A nanobody at the active-site tryptophan of thioredoxin

A tryptophan, lying just before the pair of active-site cysteines, was the most distinctive residue of this site on a thioredoxin from Bacteroidota. Its indole offered a broad nonpolar face and an NH able to donate a hydrogen bond.

Target sequence: MHTSEQADQKLQAILQGSTPVLLDFSAEWCGPCKQLAPILKDVKAKTGDKVRILKIDVDKNPKLSQEWQISGVPTLMLFKEGKLLWRQSGVMPAHQLLQVLQQHVG

Starting nanobody: QLQLVESGGGLVQAGGSLRLSCTASGSVDYMGWFRQGPGKEREFVAYIRWSDGSTYYADSVKGRFTISRDNAKNTLYLQMNSLKSEDTAVYYCAADRQLPGQATRVWGKGTRVTVSS

Predicted structure:
């Protein structure tokens, strides 16, 4: 049984669920990804259980990165009930990300 | 348009050595090697930070592979020693550029390494 296949199946189940999911595609070598980390902590503190935030390492998950055509990091992708609602590459301020979340998931 | 040109792949007997090269057409912040073996997902092999030469290795290659660079030729190298059949793969050069707010990656076409036992 492939570990990456099991992880993909678990991720797909999470994405299909009722809780919106914000994916953070990231890499250990990525300086801007380090800038985004505290921003996501602030967003999580303000959204609580209304949004699930998951970090995906592009070097450890090449199939997912290729599937979603991740060419830059960080890349944020917002899912609800299996549907991609929004994506954007690059660091952004917490207040802008909160506005995006409000716009798409209430 | 940053481009990467790899070379140096080939057939080698187990225990042997091989040196891969990758030349970048423009400035880079990191360069590294990944590989994809038969029926496997692509995996990280080694990275080097271009500015200061700091290196990072996957556990599976530590002590056997050495990554290095030549700034004047804008070229990345991978010296592979004590090769094992498990090292058989297509080896890909990758280059990363760090921009304000994000970082991007470009891939080479790959070079095949076959280790015969």
């Amino acid at each position: 049984m492939h570990t990456s296949e099991q992880a993909d199946q678990k991720l797909q189940a999470i994405l299909q669920g009722s809780t919106p999911v914000l994916l953070d595609f990231s890499a250990e070598w990525c300086g801007p990804c380090k800038q985004l980390a505290p921003i996501l902590k602030d967003v999580k503190a303000k959204t609580g259980d209304k949004v699930r935030i998951l970090k995906i390492d592009v070097d450890k998950n090449p199939k997912l990165s290729q599937e979603w055509q991740i060419s830059g990091v960080p890349t944020l992708m917002l899912f609800k009930e299996g549907k991609l609602l929004w994506r954007q590459s690059g660091v952004m301020p917490a207040h802008q990300l909160l506005q995006v979340l409000q716009q798409h998931v209430g | 348009q940053l481009q990467l040109v790899e070379s140096g792949g080939g057939l080698v007997q187990a225990g042997g050595s091989l040196r891969l090269s990758c030349t970048a057409s423009g400035s880079v912040d990191y360069m590294g090697w990944f590989r994809q073996g038969p029926g496997k997902e692509r995996e990280f092999v080694a990275y080097i930070r271009w500015s200061d030469g700091s290196t990072y290795y996957a556990d599976s290659v530590k002590g056997r592979f050495t990554i290095s660079r030549d700034n004047a030729k804008n070229t990345l190298y991978l010296q592979m020693n004590s090769l094992k059949s498990e090292d058989t793969a297509v080896y890909y050069c990758a280059a990363d550029r760090q921009l304000p707010g994000q970082a991007t990656r470009v891939w080479g076409k790959g070079t095949r390494v076959t280790v015969s036992s």

Numbering ran sequentially along each chain, without an antibody scheme, and every substitution was in the binder. All structures and outcomes came from computation, and none from an assay.

The starting nanobody was the first template. Q98N shortened a glutamine in its CDR3 loop that hydrogen bonded to the backbone of target W29 and G31. Predicted binding was weaker. The mutant could not be placed reliably, but asparagine probably lacked the reach for those bonds.

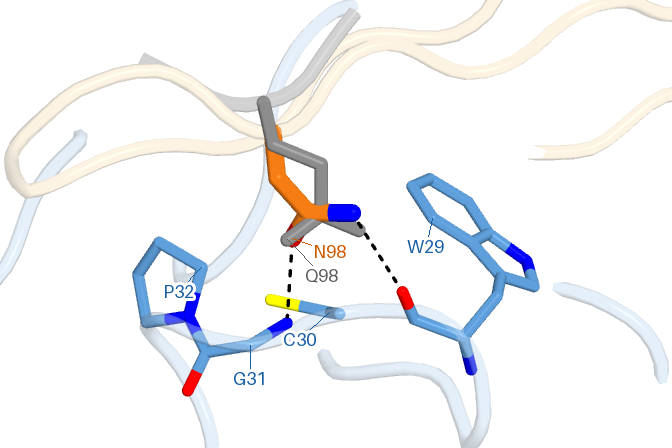
Q98N beside target W29, G31 and P32, with the old side chain gray, the new one orange and target residues blue. Dashes in these pictures mark polar contacts in a single prediction; the description keeps to bonds found in a majority of the models.

Y47F removed the hydroxyl from a tyrosine that grazed target W29. The calculation disfavored it and left the pose uncertain. The hydroxyl seemed useful, although so light a contact did not explain why.

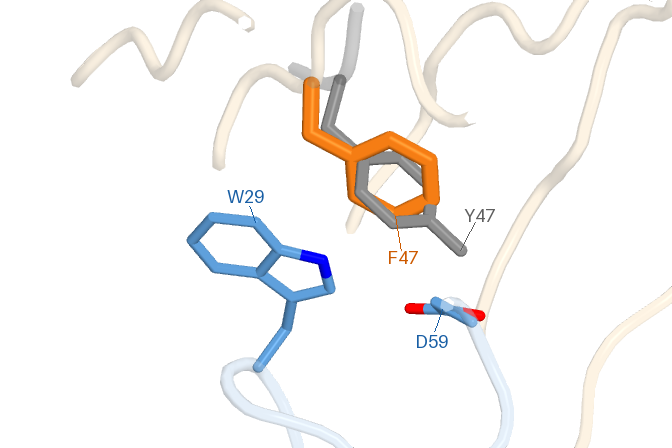
Y47F with target W29 and D59.

Y47V/T104S/R105W changed that tyrosine, a threonine brushing target S71 and G72, and an arginine that lay against target W29 and formed a salt bridge with D59. Predicted binding was much weaker, with no dependable pose. Losing the salt bridge was one plausible cause.

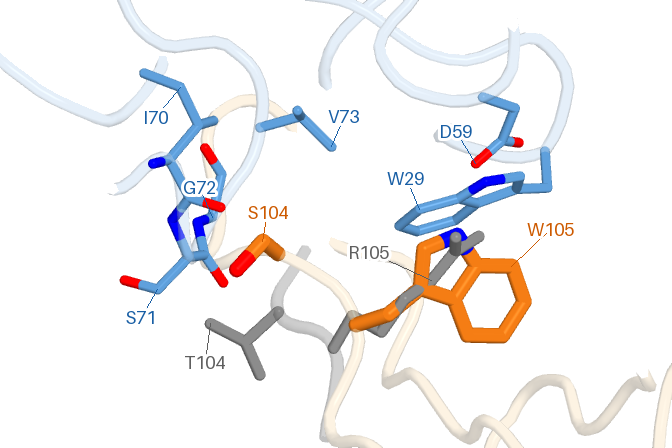
R105W and T104S laid onto the template's pose, near target W29, D59, S71 and G72.

Q102S/A103V altered a glutamine skimming target P32, V73, P74, S89 and G90, and an alanine that rested on target W29 and shared a backbone hydrogen bond with V73. The pair was strongly disfavored. No trustworthy complex emerged; valine may have crowded a tight spot, but its effect was not isolated.

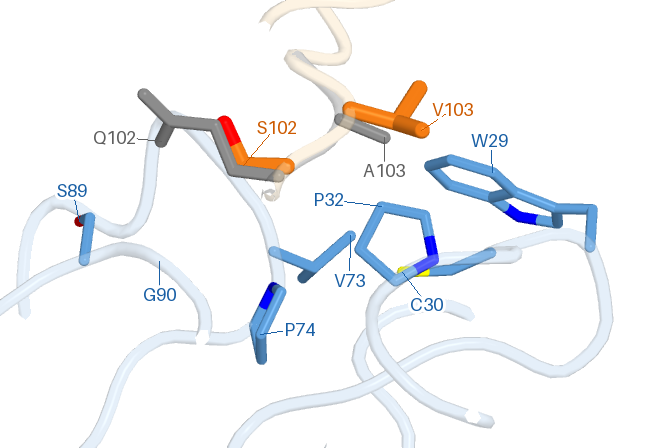
A103V and Q102S among target W29, P32, V73 and G90.

R105G alone removed the side chain that met target W29 and D59. Predicted binding became far weaker, and the pose was unresolved. Charge pairing and packing probably both mattered, and glycine may also have loosened the loop.

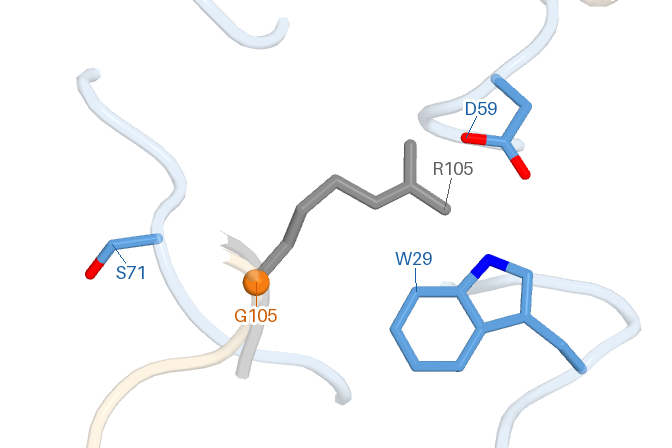
R105G laid onto the template's pose, with target W29, D59 and S71.

D96Y/Q98W/Q102W put aromatic rings in place of an aspartate lying against target W29, the glutamine bonded to the target's 29–31 backbone, and the loosely engaged glutamine near target G90. This mutant was disfavored. Without a reliable structure, excess bulk remained only a guess.

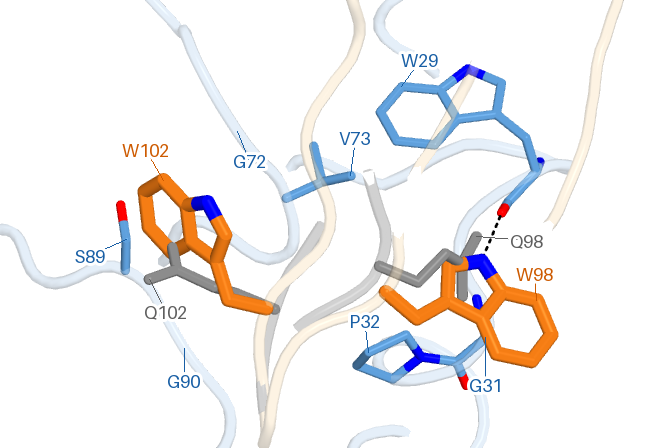
Q102W and Q98W near target W29, G31, G72 and G90.

L99Y replaced a leucine that just reached target P32. The result was weaker predicted binding and an uncertain pose, which that marginal contact did not explain.

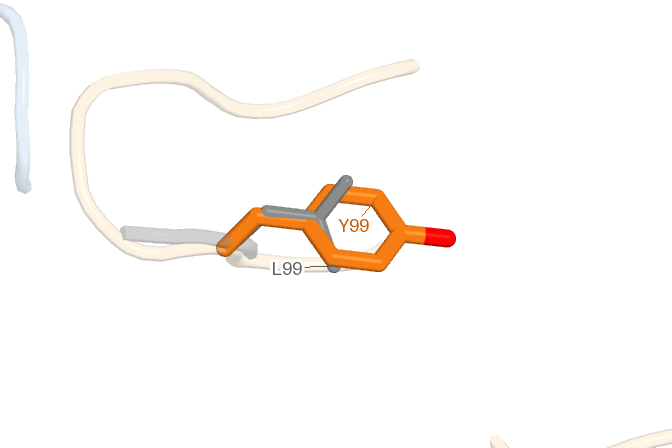
L99Y, with no target residue near enough to draw.

G101Y/Q102V/T104I changed a glycine whose backbone bonded to that of target V91, plus the lightly touching residues near target G90 and S71. Predicted binding was essentially unchanged, so the template stayed. The tyrosine kept the bond and leaned on target V91, the valine met target G72, V73 and G90, and the isoleucine remained peripheral. Added contact evidently did not guarantee a gain.

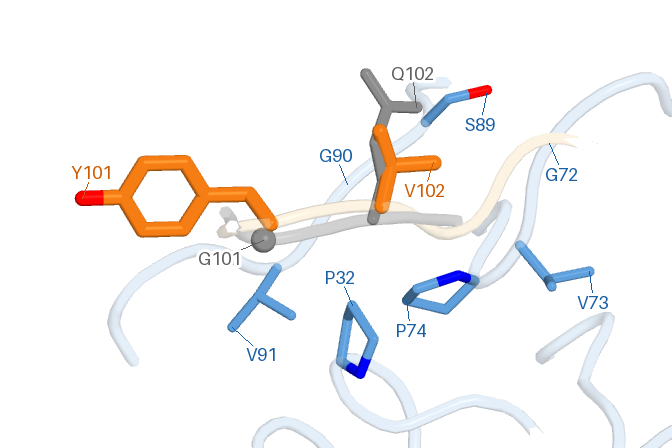
Q102V and G101Y with target G72, V73, G90 and V91.

L99Y/Q102I changed the leucine by target P32 and the glutamine skimming target S89 and G90. The calculation favored this mutant, which became the template. The tyrosine still only grazed target P32, whereas the isoleucine settled against target G72, S89 and G90. Since L99Y alone had been disfavored, the gain probably came from Q102I, whose branched hydrocarbon could cover the backbone left open by the target's glycines.

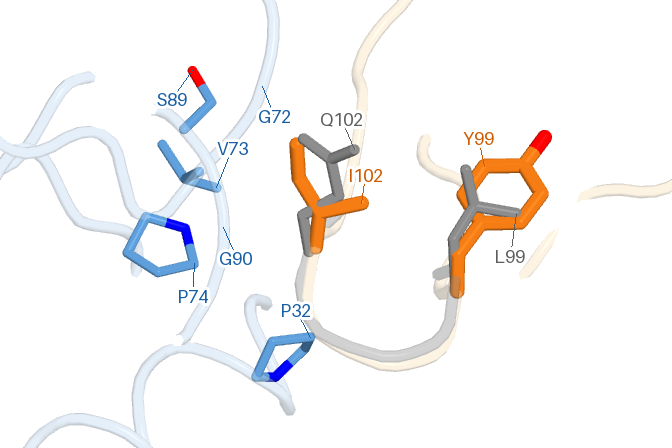
Q102I and L99Y with target P32, G72, S89 and G90.

D96I exchanged the aspartate against target W29 for a nonpolar residue. Predicted binding was stronger, and the substitution was carried forward. Isoleucine kept the contact, and binder Y47 gained a hydrogen bond to target W29. The indole probably suited a hydrocarbon neighbor better than a carboxylate, which is costly to remove from water.

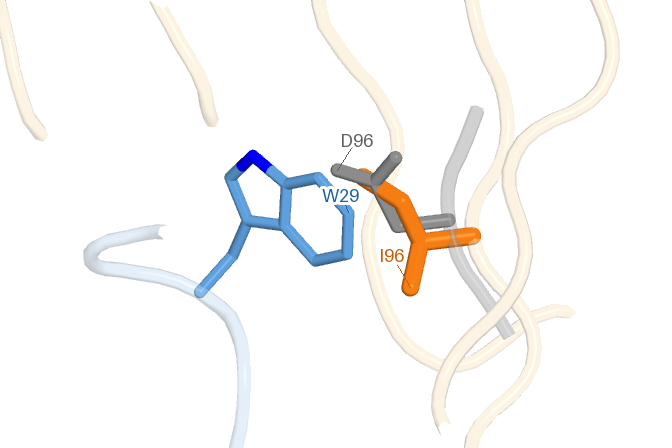
D96I beside target W29.

Y30F took the hydroxyl from another binder tyrosine at the fringe of target W29. It made no appreciable difference to the prediction and was not kept. Phenylalanine touched just as lightly, suggesting that this hydroxyl contributed little.

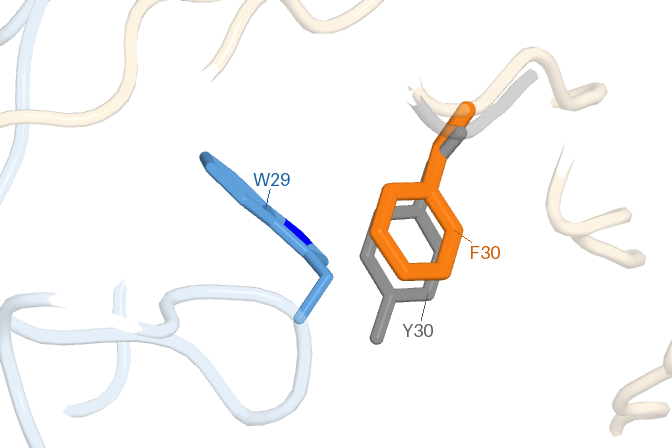
Y30F beside target W29.

Y30F/Y47N/R105T repeated that substitution while replacing the tyrosine now bonded to target W29 and the arginine spanning target W29 and D59, whose backbone also bonded to target S71. Predicted binding was far weaker, and no credible pose remained. As Y30F alone had been neutral, the loss likely arose at position 47, 105 or both.

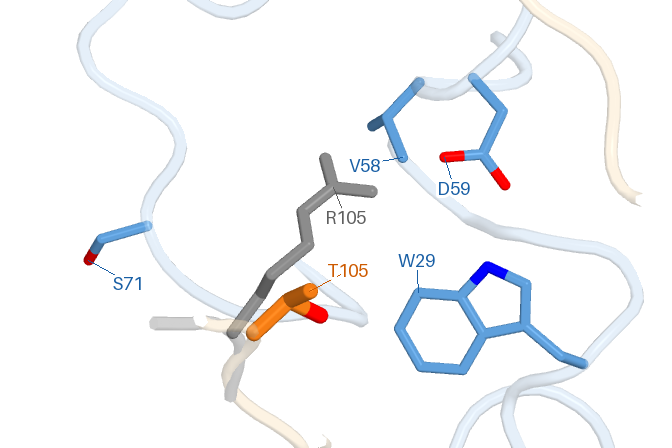
R105T with target W29, V58, D59 and S71.

Y47E/I96M/R105E changed residues that all pressed on target W29, including the partner of target D59. The calculation heavily disfavored it. Each new residue still met the tryptophan, and binder E105 even hydrogen bonded to it, but sat close to the like charge of target D59. Neighboring contacts shifted too, with binder Q98 losing its bond to target W29. Repulsion was a likely contributor, though it was not tested alone.

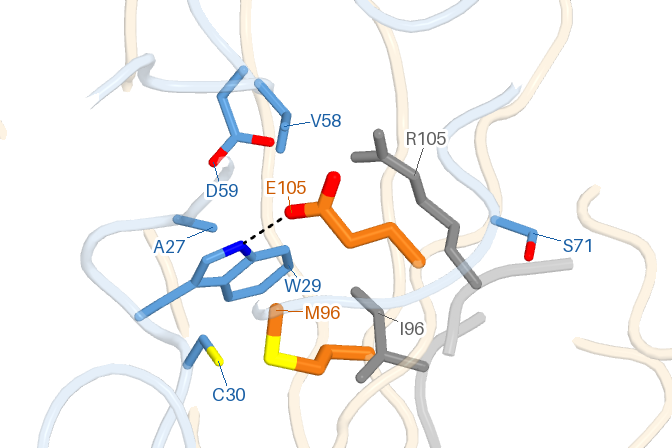
R105E and I96M with target W29, C30 and D59.

S54R/G101Y/T104I changed a serine with no lasting target contact, the glycine bonded to target V91, and the threonine brushing target S71 and G72. Stronger predicted binding made this the next template. Binder Y101 kept the backbone bond and added packing against target V91, while binder P100 gained a backbone hydrogen bond to target Q35. The arginine and isoleucine added no contacts. The tyrosine was thus a plausible source of the gain, but it was never isolated, and G101Y/T104I had brought no benefit alongside Q102V.

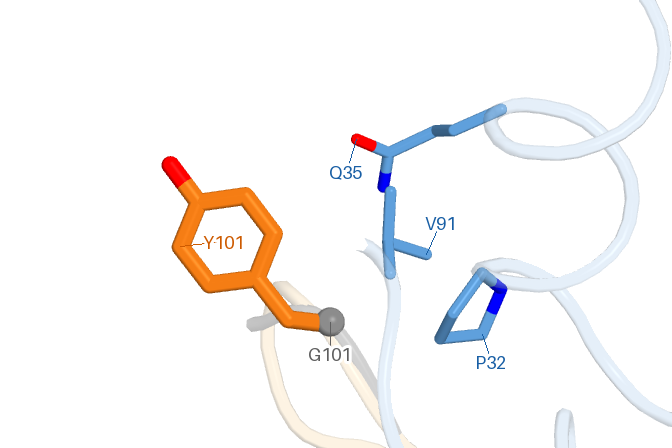
G101Y with target P32, Q35 and V91.

Y47P/Q98P/P100E replaced the residues hydrogen bonded to target W29, G31 and Q35. Predicted binding fell sharply, and the complex could not be modelled with confidence. The prolines lacked the old side chains' bonding groups and may also have distorted the backbone.

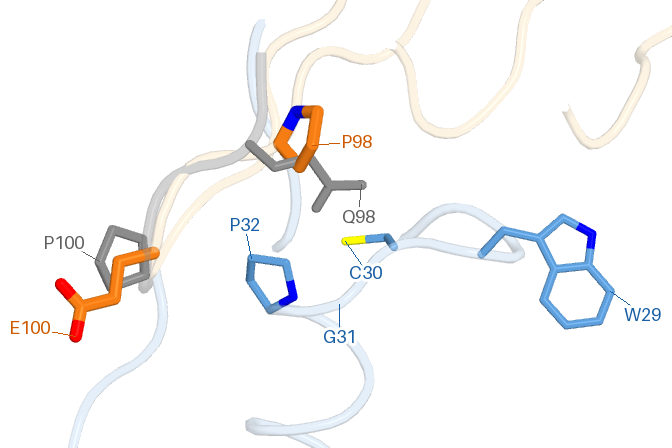
Q98P and P100E near target W29, G31 and P32.

Y101F/I102W altered the tyrosine on target V91 and the isoleucine on target G72, S89 and G90. It was strongly disfavored. Phenylalanine preserved the contacts with target V91, but the new tryptophan packed only against target G72, and binder F34 and Y47 lost their packing on target D59 and W29, respectively. The large ring at 102 was the likelier cause, perhaps by displacing the binder.

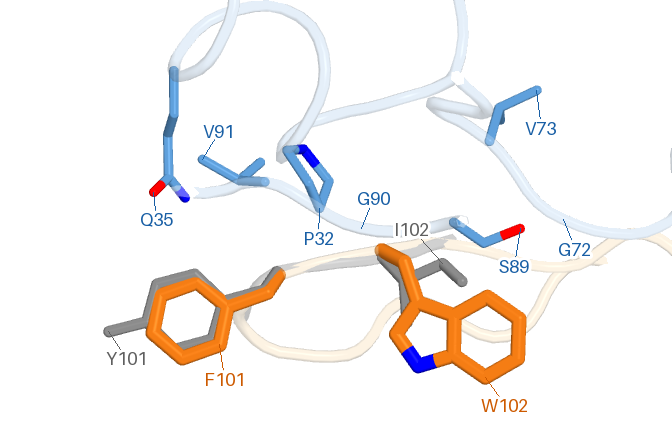
I102W and Y101F with target G72, S89, G90 and V91.

Q98M removed the amide bonded to the backbone of target W29 and G31. Predicted binding held about level, and the template was retained. Methionine lay against target P32 instead, so nonpolar contact may have repaid the lost bonds in a way that the shorter asparagine could not.

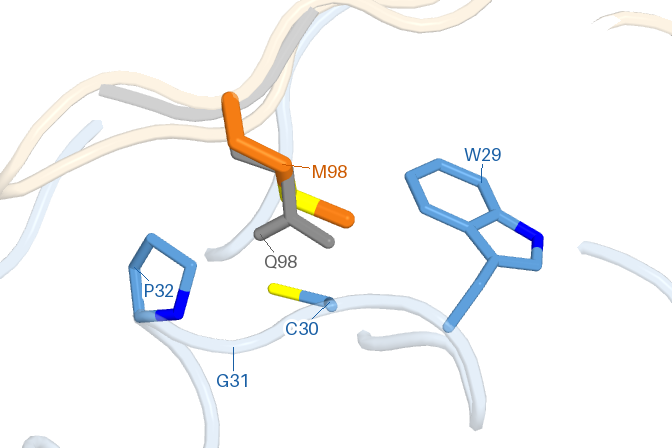
Q98M beside target W29, G31 and P32.

The best design overall carried S54R/D96I/L99Y/G101Y/Q102I/T104I. Its predicted binding was much stronger than that of the start, and its interface was modelled with confidence.

Final sequence: QLQLVESGGGLVQAGGSLRLSCTASGSVDYMGWFRQGPGKEREFVAYIRWSDGRTYYADSVKGRFTISRDNAKNTLYLQMNSLKSEDTAVYYCAAIRQYPYIAIRVWGKGTRVTVSS

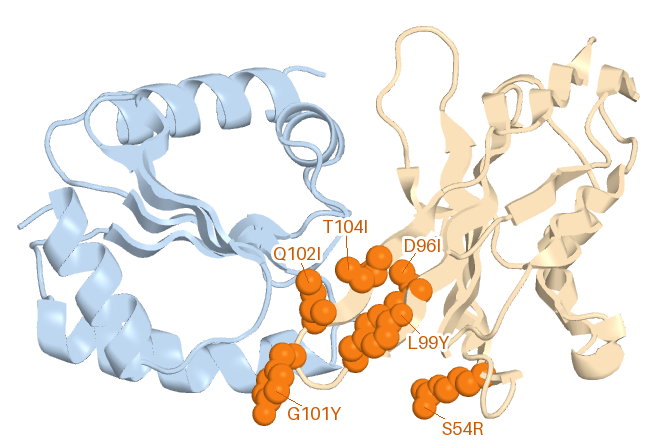
The whole final complex, with the target pale blue, the binder pale orange and side chains that differ from the start as orange spheres.

Taken together, the predictions favored a binder that surrounded target W29, with tyrosine at 47, nonpolar isoleucine at 96, probably a small residue at 103, and arginine at 105 to pair with target D59. Binder position 98 accepted a long, slim side chain, either glutamine or methionine. Backbone hydrogen bonds to target S71, V73 and V91 held the loop in the model, with isoleucine at 102 covering target G72, S89 and G90, and an aromatic ring at 101 resting on target V91. The clearest things to avoid were removing the arginine at 105, dropping the hydroxyl at 47 and shortening residue 98. Combined substitutions also argued, less directly, against an acid near target D59, tryptophan at 102, added bulk at 103 and proline at 47 or 98.